Q: The target is 8-oxo-dGTP diphosphatase from Sphingomonas: MLVVAAALIDREGRCLMQQRPRDRRHGGLWEFPGGKVEPGEHPAAALVRELDEELAIHVAADALDPLGFATDMPVTMLLYRCTAWHGTPRALAAEALCWERPAALARLPMPPVDVPLLATLARALSDG

The starting binder is a nanobody, numbered sequentially along its chain: QVQLVESGGGSVQAGGSLRLSCAASGVTSRINAMGWFRQAPGKQREFVAAIDVGGGETYYADSVKGRFTITRDNAKNTMYLQMDSLKPEDTAVYYCNANVLVGEGTAINYWGQGTQVTVSS

Here is the predicted structure of the unmutated complex.
């Protein structure tokens, strides 16, 4: 199963995280916003759709920069960096949202597939 | 230091085949997953295929499913992409990416330098 996710980075260098609804698998854990790629859908287009559906924000596909991926069977997650969007994120599907510095993300309880992407993100933002 | 080196790129006529390799060196612990991305001129880099090193499970973009096969040599930290029934739309620079464990609980994604694939009609 292919999943796409965004590291939305604000002007202060903080990353938006969302909390899974407590009645779902991994309920209460914090994750990068995103979702499944549907059949026939391009991964970047899937992420644009998911960010609109989950957060009410509009992101151009060419503003998504792939950082890497991780796997935790049956899931493969592609992580994209994004620093430009229109709108203010709202928790339309998630229990809550928070903005955290990449260095502090390790303190959040996260699903296993998201954890291997923390250092990838931190390195990408430091190199930039 | 971890390095990924792609090879096997080149020019081929439509309908032809190529096999790409990605060799990882400098890995002191475990590779969790390896995969391929590609970037056509004037386009964003896009996902092609990935393999989970632990379970061997594979994932493909719909545009290449049934034509491309990703495999891994467990002994050599080397991944392959067999590309069959190539189309001009497959023309791109192909990049290897690996998610590598570099410390306890810490993993980093590394990128290769890329190898050019050109498919002519």
């Amino acid at each position: 199963m292919l999943v796409v996710a965004a590291a939305l980075i604000d002007r202060e260098g903080r990353c938006l995280m969302q909390q899974r609804p407590r009645d779902r698998r991994h309920g209460g854990l914090w994750e990068f916003p995103g979702g499944k790629v549907e059949p026939g859908e391009h991964p970047a287009a899937a992420l644009v759709r998911e960010l609109d559906e989950e957060l009410a924000i509009h992101v151009a596909a060419d503003a998504l920069d792939p950082l890497g991926f991780a796997t935790d069977m049956p899931v493969t997650m592609l992580l994209y960096r994004c620093t430009a969007w229109h709108g203010t994120p709202r928790a339309l599907a998630a229990e809550a949202l928070c903005w955290e510095r990449p260095a502090a993300l390790a303190r959040l309880p996260m699903p296993p597939v998201d954890v291997p992407l923390l250092a990838t993100l931190a390195r990408a933002l430091s190199d930039g | 230091q971890v390095q990924l080196v792609e090879s096997g790129g080149g020019s081929v006529q439509a309908g032809g085949s190529l096999r790409l390799s990605c060799a990882a060196s400098g890995v002191t612990s475990r590779i969790n997953a390896m995969g391929w991305f590609r970037q056509a001129p004037g386009k964003q880099r896009e996902f092609v295929a990935a393999i989970d090193v632990g379970g061997g499970e594979t994932y493909y973009a719909d545009s290449v499913k049934g034509r491309f096969t990703i495999t891994r040599d467990n002994a050599k930290n080397t991944m392959y992409l067999q590309m069959d029934s190539l189309k001009p739309e497959d023309t791109a620079v192909y990049y290897c990416n690996a998610n590598v464990l570099v410390g306890e609980g810490t993993a980093i994604n590394y990128w290769g330098q890329g190898t050019q694939v050109t498919v002519s009609s």

How does it sit?

A: The structures are modeled, so every binding effect here is a prediction, not a measurement. The binder's framework, CDR1 and CDR2 lie across the target's strands around P66, F69 and T71, while CDR3 reaches the target's helix from P116 to R123. Each round mutates the template, meaning the best binder so far.

Q: The first round combines G35F and N109Q. Does that bind more poorly than the template, or more strongly?

A: Far more poorly, by prediction, with no reliable docking. In the template, CDR1's G35 grazes target F69, and CDR3's N109 hydrogen-bonds to target T120 and the F69 backbone. Phenylalanine may crowd the interface and glutamine may overshoot those partners, but the effects cannot be separated.

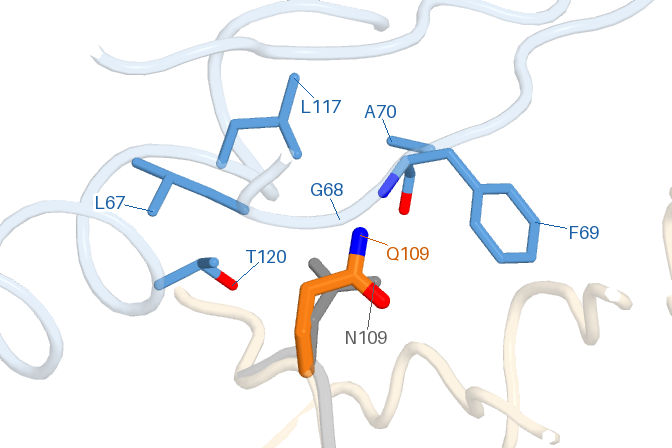
N109Q, overlaid on the earlier pose near target F69 and T120, with the old side chain gray, the new one orange and target residues blue. In every panel, a dashed line is a polar contact in that particular model; the text follows the consensus of the predictions, so the two can differ.

Q: How does A50L alter recognition?

A: Predicted recognition worsens sharply. A50 in CDR2 rests against target F69, and with leucine the model finds no convincing placement. The larger side chain may not fit this template's arrangement.

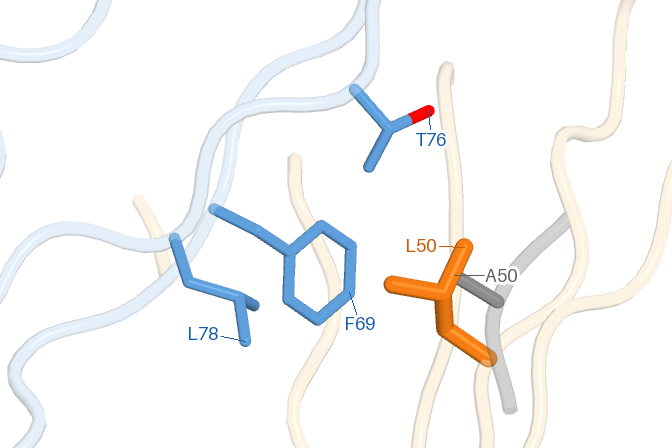
A50L beside target F69, T76 and L78.

Q: If N32F and G35L are made, what happens to binding?

A: It is expected to suffer badly. These CDR1 positions only brush the target, N32 at T71 and G35 at F69, and enlarging both leaves the docking uncertain. Either could be responsible.

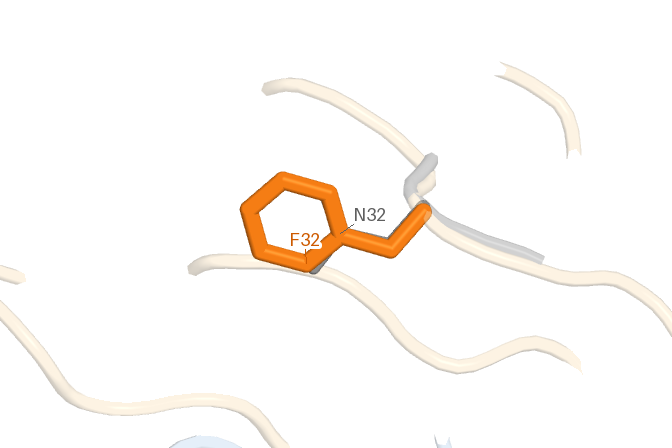
N32F overlaid on the earlier pose, with no target residue near enough to draw.

Q: Should I expect G35I alone to leave binding intact or change it?

A: Expect a large change for the worse, again without a dependable pose. Phenylalanine, leucine and isoleucine here all appear in failing variants, suggesting little room between the binder's backbone and target F69.

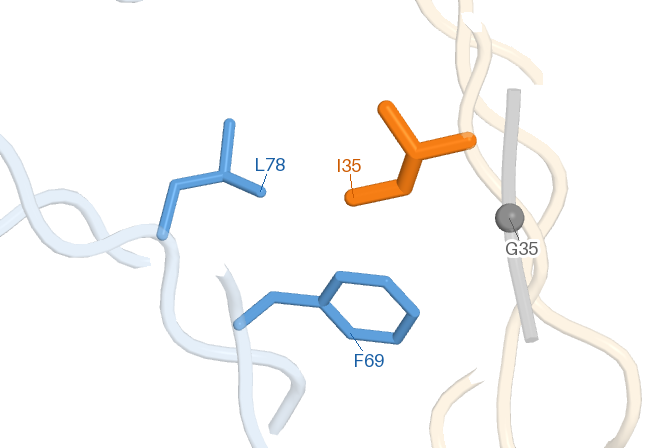
G35I near target F69 and L78.

Q: How does Y59F with N109R fare?

A: Far worse in the prediction, which cannot place it with confidence. CDR2's Y59, against target M1 and T76, gives up its hydroxyl, while the compact N109 becomes long and charged. Disrupted hydrogen bonding at 109 is a plausible cause, though not isolated.

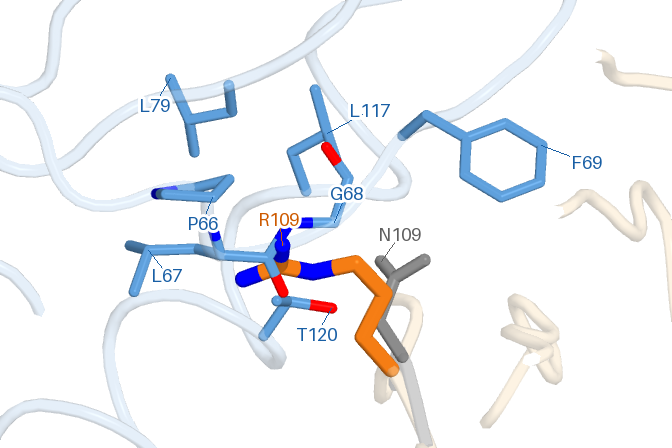
N109R overlaid on the earlier pose, near target G68, F69 and T120.

Q: Do D52N and A107P improve complementarity?

A: Yes, modeled binding improves, and this becomes the template. In CDR2, N52 still touches target T71 but loses aspartate's hydrogen bond to it. In CDR3, P107 meets target P116 as alanine did. Elsewhere, binder F37 reaches target L78, binder T106 reaches target V115, and binder Y59 hydrogen-bonds to the target's M1 backbone. Removing a charge or stiffening the loop could help, but neither earns the credit alone.

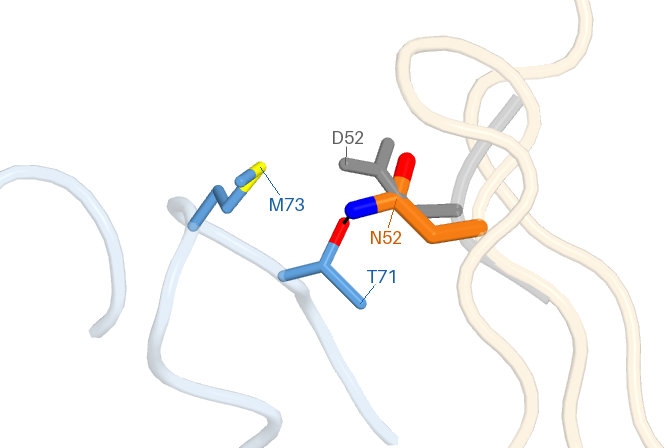
D52N beside target T71 and M73.

Q: Is I108V a weaker or stronger binder than this template?

A: Weaker, as computed. Valine in CDR3 touches the same target residues as isoleucine, A119, T120 and R123, so the contacts do not explain the drop. The shorter side chain may cover the helix less fully.

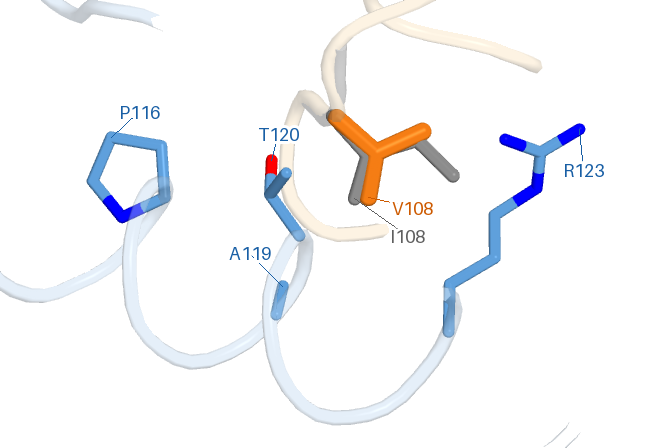
I108V against target A119, T120 and R123.

Q: What does N109L do to recognition?

A: Predicted recognition deteriorates greatly, and no trustworthy pose remains. Leucine is close to asparagine in size, but its side chain cannot hydrogen-bond to target T120 or the F69 backbone. The amide probably helps tie CDR3 to both strand and helix.

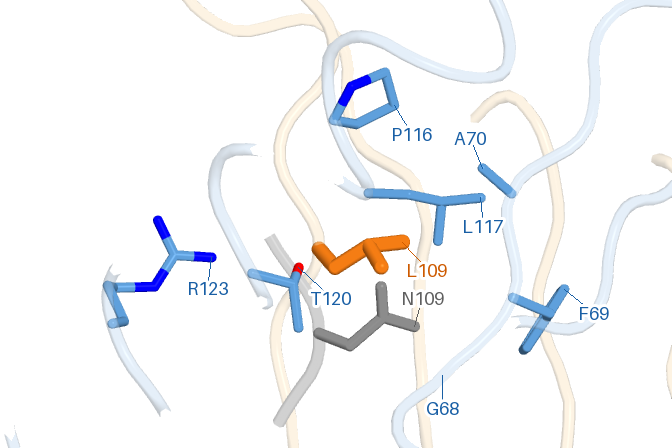
N109L among target G68, F69 and T120.

Q: Would binding hold up with P107A and N109A?

A: No, it is predicted to suffer heavily, with the docking unresolved. The binder loses its proline against target P116 and its amide between target F69 and T120. The starting design docks with A107, so suspicion falls mainly on N109A.

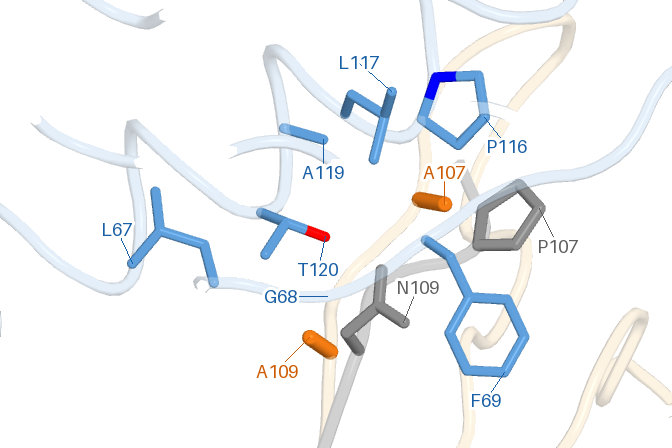
P107A and N109A overlaid on the earlier pose, near target F69, P116 and T120.

Q: What should I expect from A50L on the current template?

A: A predicted change for the better, and it is carried forward. Leucine keeps alanine's contact with target F69 and extends to T76. Binder N52 gains a hydrogen bond to that threonine as binder Y59 loses one, and binder E57 reaches target M73. Since the same mutation fails without D52N and A107P, leucine's fit seems to depend on its surroundings.

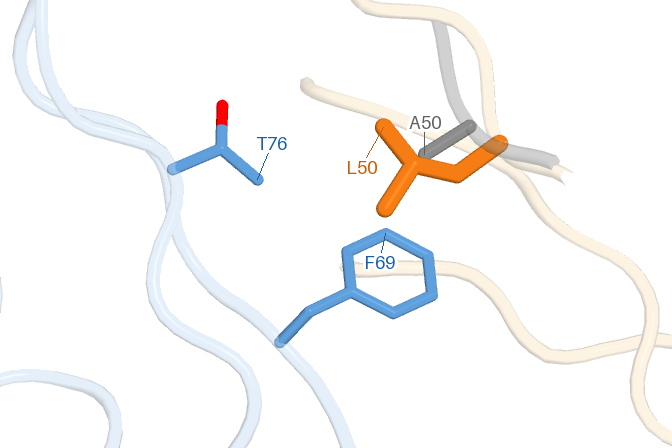
A50L against target F69 and T76.

Q: And how does I108V fare with L50 in place?

A: Far worse, according to the model. Valine keeps target R123 but loses A119 and T120, and binder T106 also leaves A119. A new contact between binder N99 and target F69 does not compensate. Isoleucine's extra carbon apparently helps seat CDR3 on the helix.

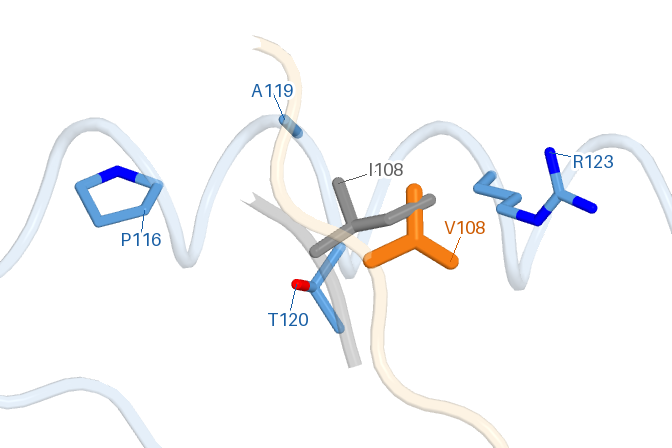
I108V near target A119, T120 and R123.

Q: Does A33G improve the fit?

A: Yes, computed binding improves greatly, making this the template. CDR1's A33 presses against target F69, whereas glycine only skims it. Binder F37 and N97 also lose contact with that ring, while framework Q44 gains target L64 and D65. Removing the methyl may let the binder settle more comfortably around F69.

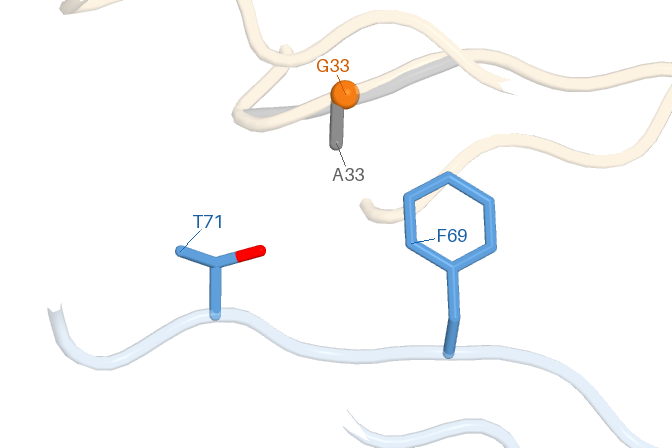
A33G beside target F69 and T71.

Q: Does N52S with Y59L bind more poorly or more strongly?

A: More poorly, in the prediction. Serine still touches target T71 but lacks asparagine's hydrogen bonds to T71 and T76. Leucine retains target L2 and T76 but loses M1, including the backbone hydrogen bond. Despite some gains elsewhere, binder P107 leaves target P116, and binder Q44 leaves target L64 and D65. Both shorter side chains give up polar contacts, so either may be costly.

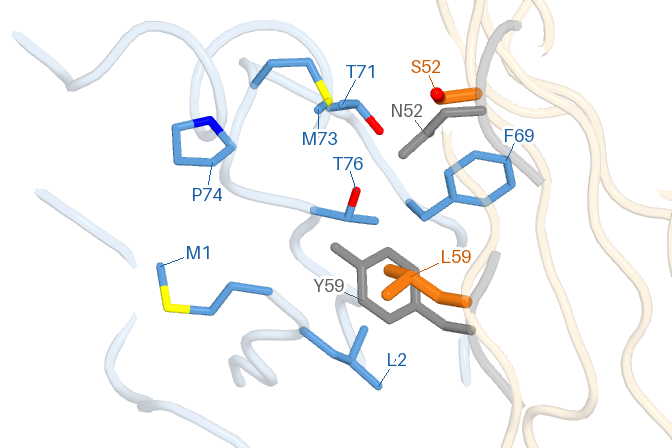
N52S and Y59L near target M1, L2, T71 and T76.

Q: How does Y110H affect recognition?

A: Predicted recognition is about the same, so the template keeps Y110. This CDR3 tyrosine lies against target R123, and histidine hydrogen-bonds to it instead, apparently an even trade.

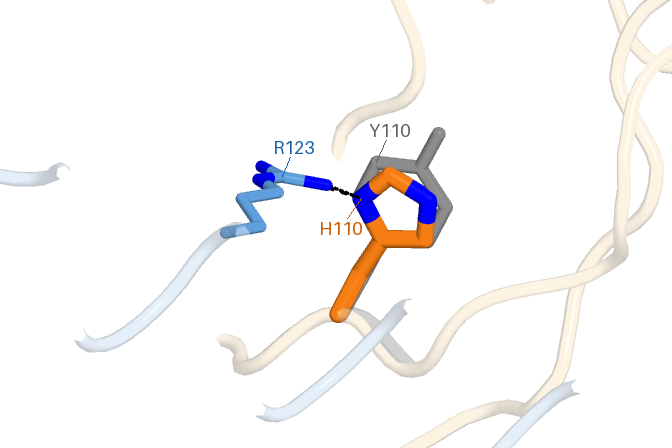
Y110H beside target R123.

Q: If N97W is made, how does binding respond?

A: It is expected to suffer severely. N97, at the base of CDR3, hydrogen-bonds to the target's L67 backbone. Tryptophan trades that bond for contact with target L67, G68 and F69. Binder R45 gains a salt bridge to target D65, but binder Q44 loses target L64 and D65, and binder I108 loses target A119. The bulky ring probably shifts the binder out of its better position.

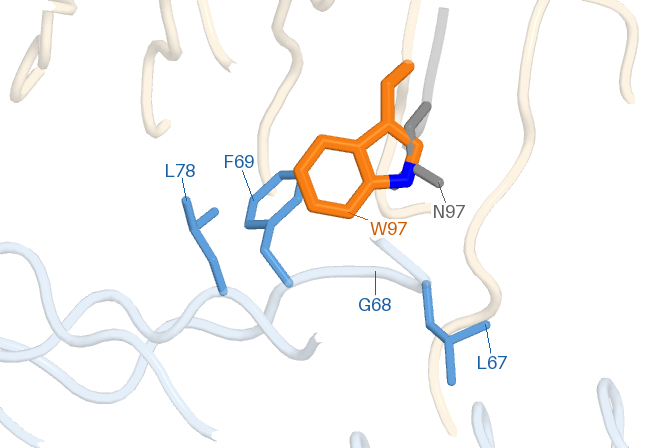
N97W against target L67, G68 and F69.

Q: Should L50Q with N97T leave binding intact or change it?

A: The model shows a drastic change for the worse, without a credible pose. Glutamine puts a polar group where leucine meets target F69 and T76, and threonine may be too short to bond to the target's L67 backbone. Their shares of the loss are unknown.

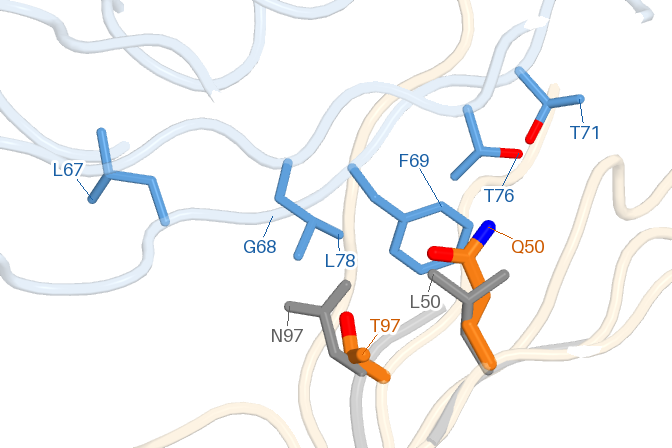
L50Q and N97T near target L67, F69 and T76.

Q: Which design comes out best overall?

A: The one carrying A33G, A50L, D52N and A107P, predicted to bind far better than the start, with a confidently modeled interface: QVQLVESGGGSVQAGGSLRLSCAASGVTSRINGMGWFRQAPGKQREFVALINVGGGETYYADSVKGRFTITRDNAKNTMYLQMDSLKPEDTAVYYCNANVLVGEGTPINYWGQGTQVTVSS

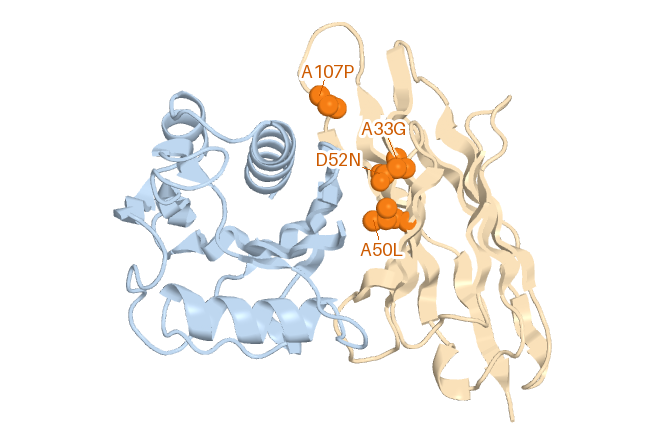
The final complex, target pale blue and binder pale orange, with side chains that differ from the start as orange spheres.

Q: What does this target want from a binder?

A: The predictions favor room around target F69, with glycine at binder positions 33 and 35. Leucine at 50 suits target F69 and T76, but only once N52 and P107 are present.

They also favor compact amides: binder N109 linking target T120 to the F69 backbone, N97 bonding to the target's L67 backbone, and N52 to target T71 and T76. Binder Y59 adds a bond to the target's M1 backbone, though its contribution is not isolated.

Along the target's helix, the preferred CDR3 has P107 against P116, isoleucine rather than valine at 108, and tyrosine or histidine at 110 facing R123. Framework F37, Q44, R45, E46, F47 and W111 supply further contacts but remain untested.

The models argue against bulk at 35 or 97, against replacing N109, and against shortening 52 and 59 together. Extra contact with target F69 does not in itself mean better predicted binding.